# Side-chain edits in a minibinder for a DUF1642 protein

The target was a DUF1642 domain-containing protein from Bacillales, possibly a single domain of it. The site consisted mostly of helices, with adjoining strand and loop residues, and the binder was a 66-residue miniprotein. All structures and outcomes described here are model predictions, and none is an experimental result.

Target sequence: MKKKVLVKLNDLIGEIEIQIDETFTYINTQTGEIITLSREEMRAAEDEGPLENYPDWQRENIEKAIQIIEDENEVYLDFTLRNGFHEYEIIEEFIGTISDTEVRKELFGVIQGRGAFRRFKDGIREHEVETQWYEFKEKKLRELVIEWCEENGLAIEE

Starting binder sequence: SSFYEKIVVTVDVTPDEDVDAIVKAAKALLSKNAKLLKKNNSIIGIKDGDKVLIIFARPISEEDLQ

Backbone model:
Amino acid sequence: MKKKVLVKLNDLIGEIEIQIDETFTYINTQTGEIITLSREEMRAAEDEGPLENYPDWQRENIEKAIQIIEDENEVYLDFTLRNGFHEYEIIEEFIGTISDTEVRKELFGVIQGRGAFRRFKDGIREHEVETQWYEFKEKKLRELVIEWCEENGLAIEE
Amino acid sequence: SSFYEKIVVTVDVTPDEDVDAIVKAAKALLSKNAKLLKKNNSIIGIKDGDKVLIIFARPISEEDLQ
Repeated sequence: MKKKVLVKLNDLIGEIEIQIDETFTYINTQTGEIITLSREEMRAAEDEGPLENYPDWQRENIEKAIQIIEDENEVYLDFTLRNGFHEYEIIEEFIGTISDTEVRKELFGVIQGRGAFRRFKDGIREHEVETQWYEFKEKKLRELVIEWCEENGLAIEE
Repeated sequence: SSFYEKIVVTVDVTPDEDVDAIVKAAKALLSKNAKLLKKNNSIIGIKDGDKVLIIFARPISEEDLQ
């Protein structure tokens, strides 16, 4: 019987919230360790140069990057939810939950076209549904991470 | 284009500097509702509402400071 590795849910949500193009996030599927590397560390690993001039903590990160790049056994899993995360669709889903028909219609209107996120933020403040939005977003992020982990054979530790 | 307004800074850090002091200073510039998302020697992430402050810690030697 094969046990799934545990990954901390709040740590994965945090990785979504800090994700930028300059960082890369992997999960060690044997330990549940979440590994976030900088572009500089990934580049250093690809360069295969001497590591002796890096400080110890950065040398450790570069060595992890090398292990990830050279992985042929599916030990390290790319945290791909970053690329599959559709913010506009989550906003549309939230607006659909609003019971007041006039607020719902207005909010659907303000999210059409360029600048949708800013107008949405202004709209939820104007219509006093800002708290409901943040609660919905938090719940949705949890659901997306749980689903992603299940699809990738990982278990969640809360 | 994102749920979050992301602000990225790089901070030069000596071996003596305490990452906790960096976190404390960053939180003082935000609101009391700021939440720590990640703290390690390379990256610090702090969320305050829709804003996310991402701090890359870049170590420098004490020779470089002189």

Every edit was made in the binder, and each mutant was compared with the baseline, the best design up to that point.

## 1. F3M+V8L

F3M+V8L sharply decreased predicted affinity. The binder's loop residue F3 had nestled among target F85, E87, I90, I91, W133 and K137, while V8, in the first strand, had touched target I20. The mutant could not be placed reliably on the target, and the two edits could not be judged separately.

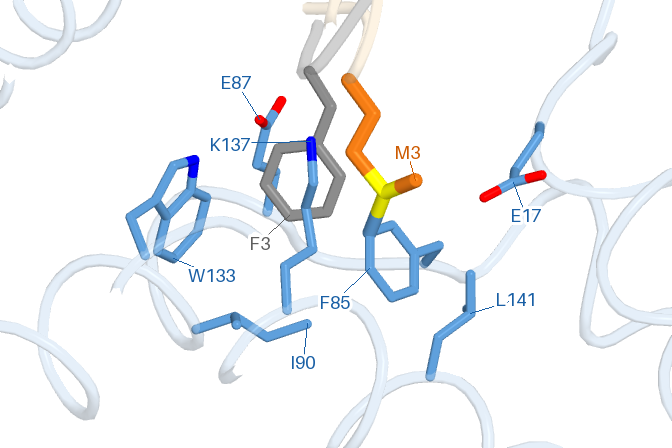
F3M near target F85, E87 and W133, with the old side chain gray, the new one orange and target residues blue. In every panel, a dashed line is a polar contact in that particular model; a bond that most other predictions lack is treated as absent in the text.

## 2. F3P+S42P

The modelled interface deteriorated severely with F3P+S42P, and no dependable binding mode emerged. Binder F3 had made backbone hydrogen bonds to target E87 and K121, and loop residue S42 had contacted target W57 and N61. Proline lacks a backbone NH and restricts loop shape, which could have mattered at either position.

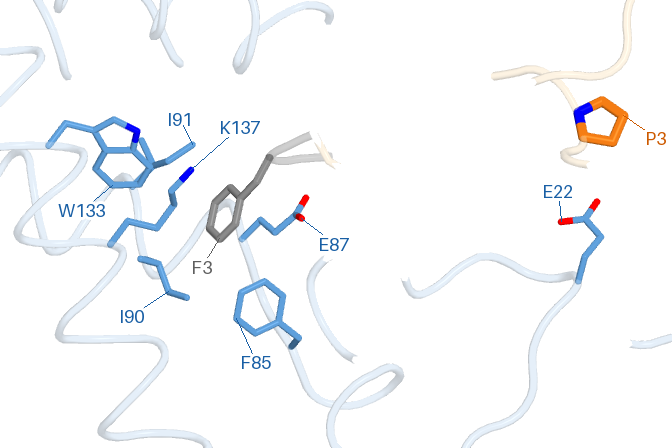
F3P, laid onto the baseline pose, near target E87, I91 and W133.

## 3. G49K

G49K caused a large decrease in predicted affinity. This loop glycine had no consistent target contact, yet its replacement left the binder's placement uncertain. The contacts offered no explanation.

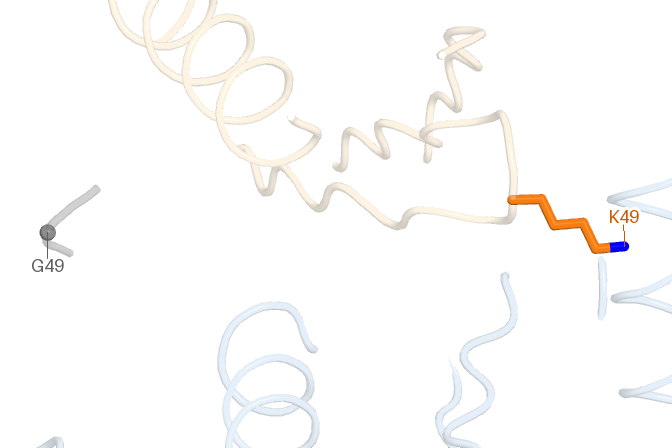
G49K, laid onto the baseline pose, with no target residue close enough to draw.

## 4. L37I

With L37I, predicted affinity increased. Both side chains, in the binder's second strand, rested against target E17 and I18. Binder K38 gained a hydrogen bond to target T36, while binder D50 stopped packing against target K121. Beta-branched isoleucine may have suited the strand better while keeping the hydrophobic contact. The edit was carried forward.

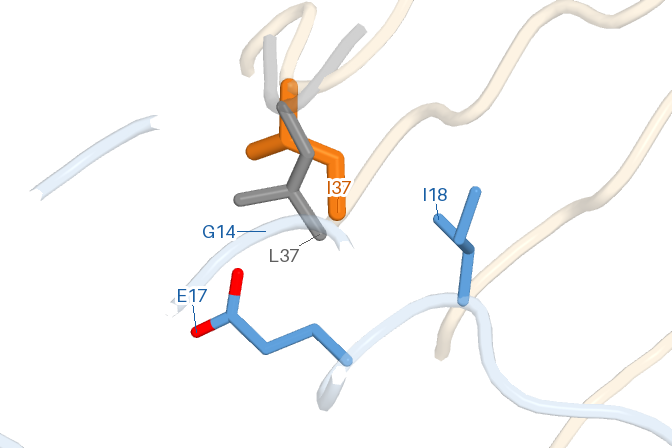
L37I beside target G14, E17 and I18.

## 5. K6A+S42D

K6A+S42D decreased predicted affinity. In the first strand, alanine lost lysine's hydrogen bond to the backbone of target Q19. Aspartate at 42 still touched target W57, but gave up serine's hydrogen bonds to target E41 and N61 and put a negative charge near E41. The binder shifted, and F3 lost its contacts with target E87. The missing bonds or the repulsion could each have contributed.

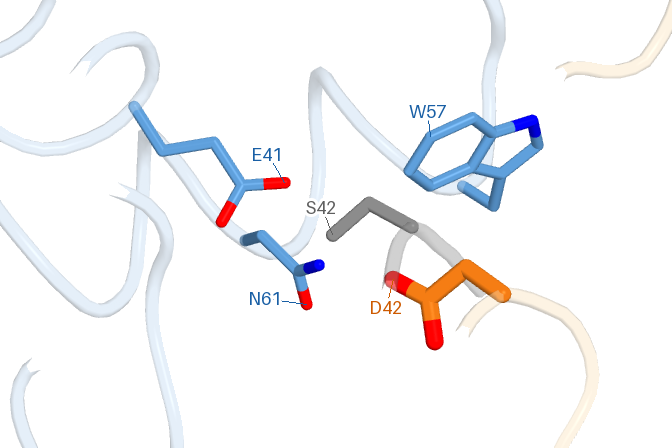
S42D near target E41, W57 and N61.

## 6. K6R+G49K

K6R+G49K improved the modelled interface and became the baseline. Where lysine had bonded only to the backbone of target Q19, arginine reached those of I16, E17 and Q19, plausibly because its guanidinium group offers several hydrogen-bond donors. Binder K49 lay against target Y134, and F3 exchanged target F85 and I90 for F120, K121 and Y134. G49K had been harmful alone on the starting design, so its effect may have depended on context. Neither edit was isolated here.

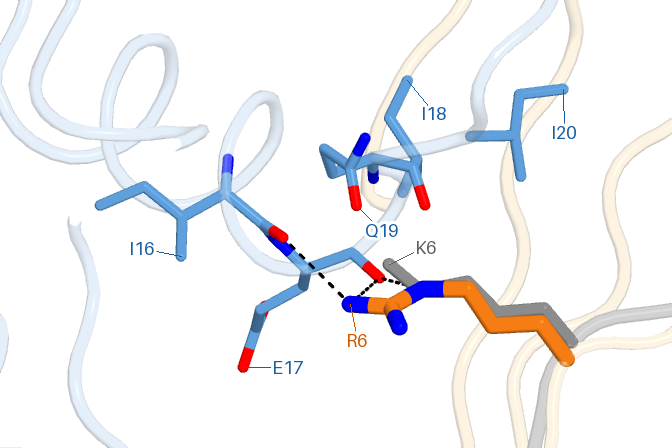
K6R alongside target I16, E17 and Q19.

## 7. I43Q

Predicted affinity decreased with I43Q, in the binder's third strand. Isoleucine had grazed target I18, T23 and T36, whereas glutamine brushed only I18. Binder I54 lost target I20, and binder N41 and A57 lost target W57, although P59 gained it. In this background, the polar side chain may have loosened the surrounding packing.

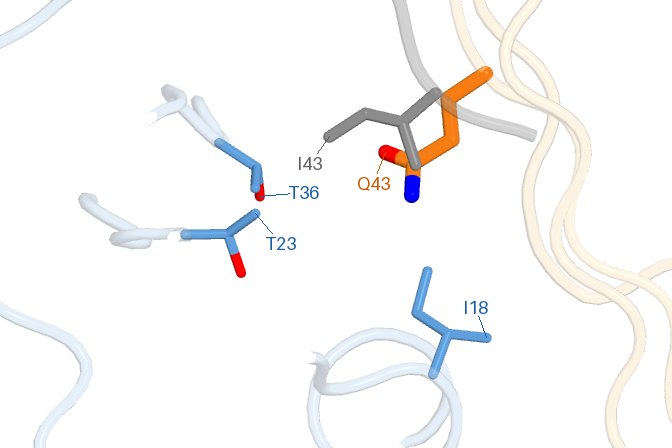
I43Q facing target I18, T23 and T36.

## 8. R6S+V8F

The modelled interface deteriorated under R6S+V8F. Serine kept none of arginine's bonds to the target backbone, while phenylalanine at 8 touched target I20 as valine had. Binder F3 also lost its hold on target F120 and K121, returning toward F85 and I90. Serine was probably too short to reach the backbone, though the bulk of F8 may also have counted.

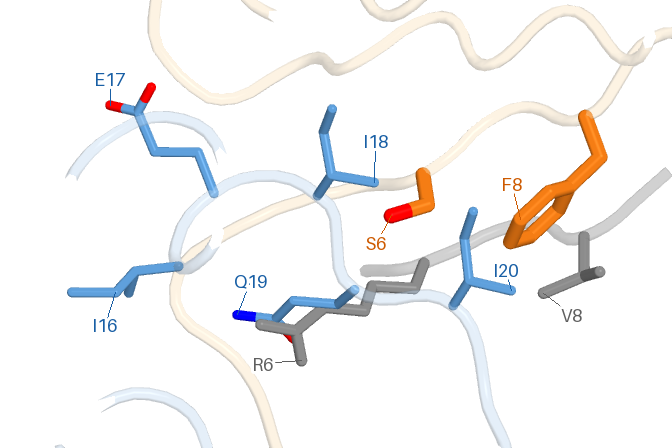
R6S+V8F near target I16, E17, Q19 and I20.

## 9. N41D

N41D left predicted affinity essentially unchanged and was not retained. The binder's loop asparagine had leaned on target W57, but aspartate found no lasting partner. Binder P59 moved onto W57 as A57 left it, suggesting that contacts around this tryptophan were interchangeable.

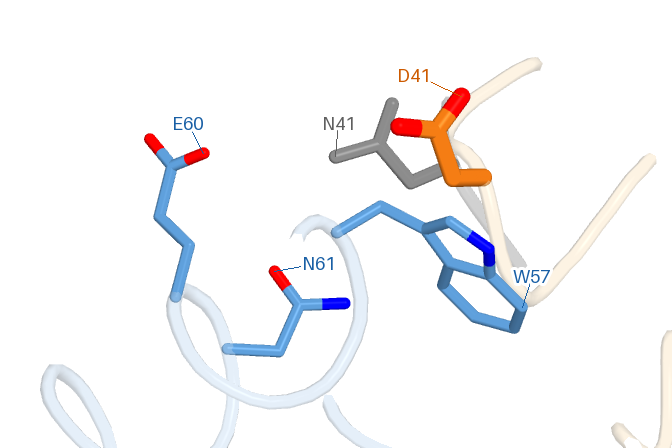
N41D near target W57, E60 and N61.

## 10. V19I

V19I increased predicted affinity and was carried forward. Neither side chain, in the binder's first helix, made sustained contact with the target. Elsewhere, binder K38 settled against target T36, and P59 left target E40 to replace A57 on target W57. Any benefit was presumably indirect, perhaps through packing within the binder.

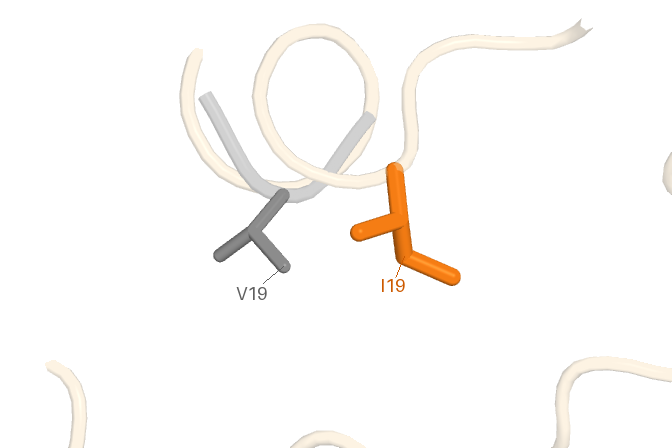
V19I, with no target residue close enough to draw.

## 11. F3M+K49R

The modelled interface held roughly steady with F3M+K49R, and the baseline stayed. Methionine kept the backbone bonds to target E87 and K121 and packed against F85, F117, W133 and K137, though no longer F120 or Y134. Arginine preserved lysine's contact with target Y134 and its salt bridge to E130. A large hydrophobic substitute thus seemed tolerable at binder position 3 in this setting, so methionine need not have caused the first mutant's loss.

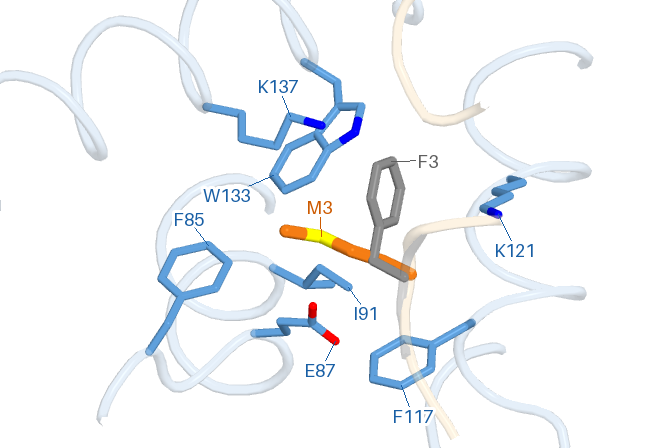
F3M among target F85, F117, W133 and K137.

## 12. I43Q

Repeated on the newer baseline, I43Q again decreased predicted affinity. Isoleucine had now packed against target T36, but glutamine only skimmed T36 and I18. Binder K38 lost its packing on T36, and N41 its contact with target W57, again suggesting a looser local fit.

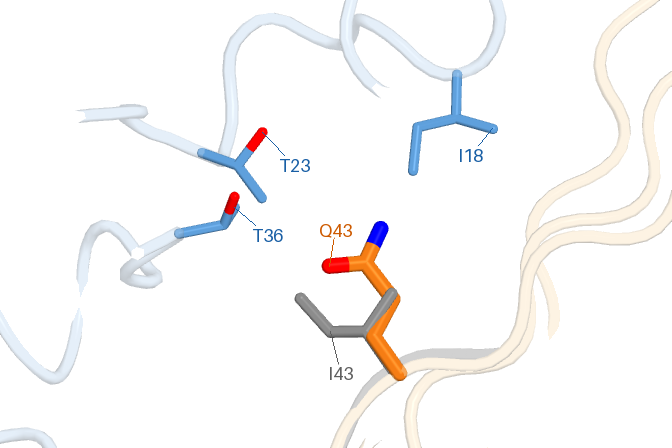
I43Q beside target I18, T23 and T36.

## 13. F3D+K49H

F3D+K49H produced a steep decrease in predicted affinity. Aspartate retained only a backbone bond to target E87 and packing against F117, and binder S2 lost its bond to E87. Histidine stayed on target Y134 without the E130 salt bridge. A short, acidic side chain probably fitted poorly in the aromatic pocket beside E87, but the edits were not separated.

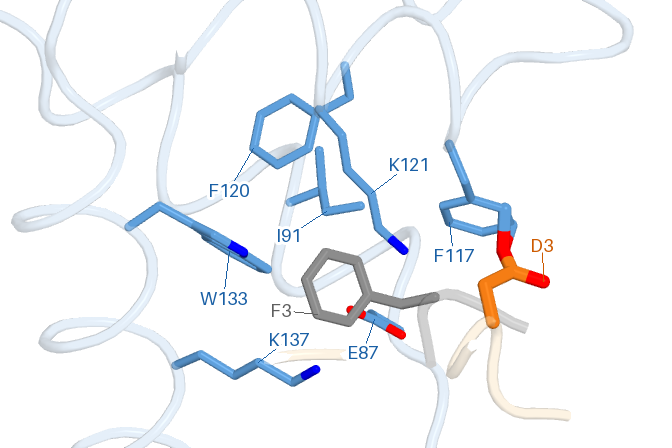
F3D near target E87, F117, F120 and W133.

## 14. F3R

With F3R, the modelled interface deteriorated drastically. The phenylalanine's extensive packing gave way to a complex with no credible arrangement. This single edit suggested that size was not enough: arginine would bring a positive charge among aromatic rings flanked by target K121 and K137.

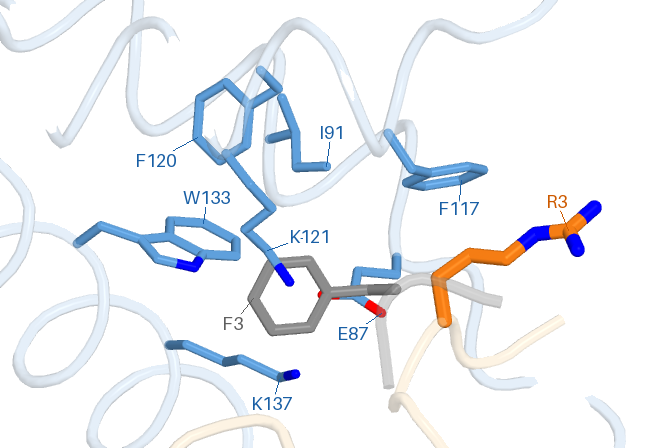
F3R near target F117, F120, K121 and K137.

## 15. K38S

K38S decreased predicted affinity. From the binder's second strand, lysine had lain across target E15, I18 and T36, forming a salt bridge with E15 and a hydrogen bond with T36. Serine managed only a hydrogen bond to E15 and contact with I18. Both length and charge appeared useful here.

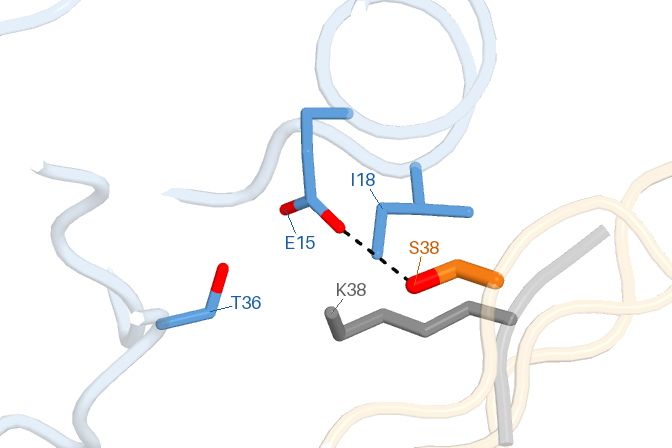
K38S near target E15, I18 and T36.

## 16. E5I

A decrease in predicted affinity followed E5I, in the binder's first strand. Glutamate had formed a salt bridge with target K121, whereas isoleucine engaged nothing consistently. Binder F3 moved from target F120, K121 and Y134 toward F85, I90 and I91, so the bridge may have helped position the neighbouring loop.

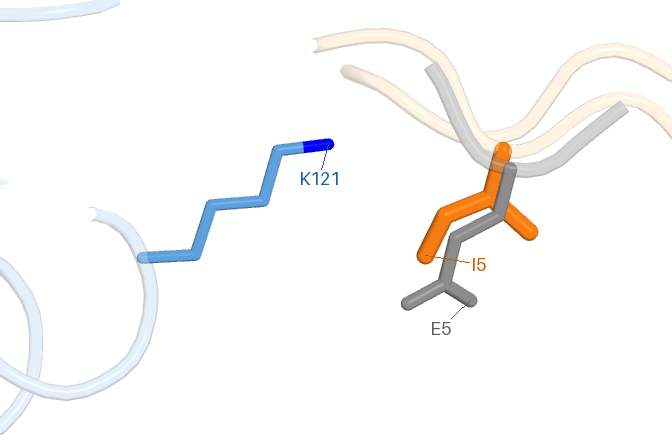
E5I opposite target K121.

## 17. I37K+K38M

I37K+K38M greatly decreased predicted affinity, and the binder's position could not be resolved. The pair put a charge where isoleucine had covered target G14 and I18, and removed the charge that had paired with target E15. Either mismatch might have disrupted this patch.

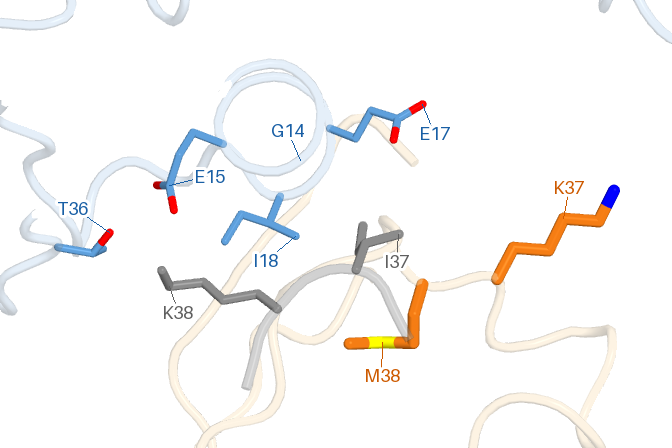
I37K+K38M, laid onto the baseline pose, near target G14, E15 and I18.

## 18. I43Q+A57I

The modelled interface improved with I43Q+A57I, and both edits were kept. Glutamine again only skimmed target I18 and T36. In the binder's fourth strand, A57 had grazed target W57, but isoleucine made no regular contact. Binder K38 lost packing on target T36, and N41 and S42 left W57. Because I43Q alone had been unfavorable on this same baseline, the gain pointed to A57I, at least alongside Q43. The contacts did not account for it.

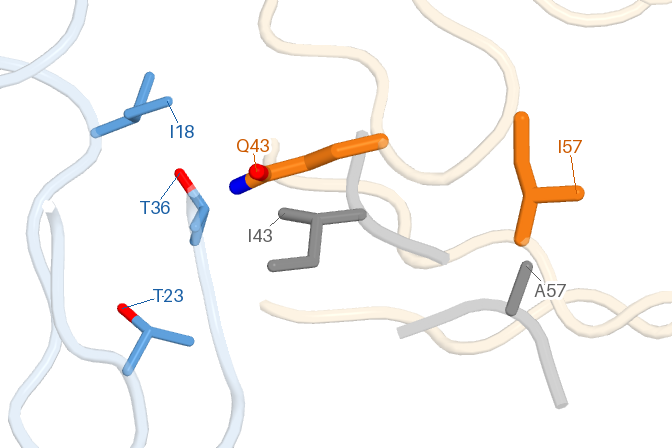
I43Q+A57I, with target I18, T23 and T36.

## Final design

The best design carried K6R+V19I+L37I+I43Q+G49K+A57I. Its predicted affinity was far higher than that of the start, and its interface was modelled with confidence.

Final binder sequence: SSFYERIVVTVDVTPDEDIDAIVKAAKALLSKNAKLIKKNNSQIGIKDKDKVLIIFIRPISEEDLQ

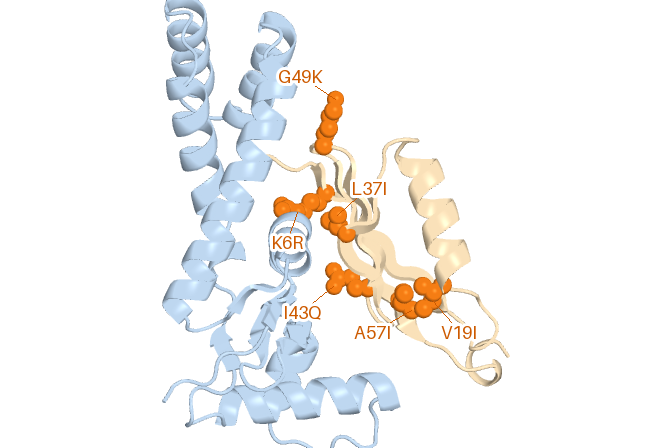
The final complex, with the target pale blue, the binder pale orange and side chains that differ from the start as orange spheres.

## What the target wants from a binder

The predictions favored a large hydrophobic side chain at binder position 3, set among target F117, F120, W133 and Y134, with backbone bonds to E87 and K121. Phenylalanine served throughout, and methionine was tolerated in one of two pairings. Nearby, binder E5 and D50 supplied acidic partners for target K121, and K49 rested on Y134.

Along target residues 14 to 20, the models favored long, basic side chains: binder R6 for the backbone of I16, E17 and Q19, K38 for E15, and K47 for E17. Hydrophobic binder residues covered the rest, with I37, V52 and I54 on target I18, and V8 and F56 on I20. Isoleucines at binder positions 19 and 57 appeared to help without direct contact, and Q43 was favored only together with I57.

The predictions argued against charge at binder position 3, short side chains at 6 or 38, and removing the acid at 5. Prolines at 3 and 42, aspartate at 42 and lysine at 37 also appeared best avoided, although each was tested only alongside another edit.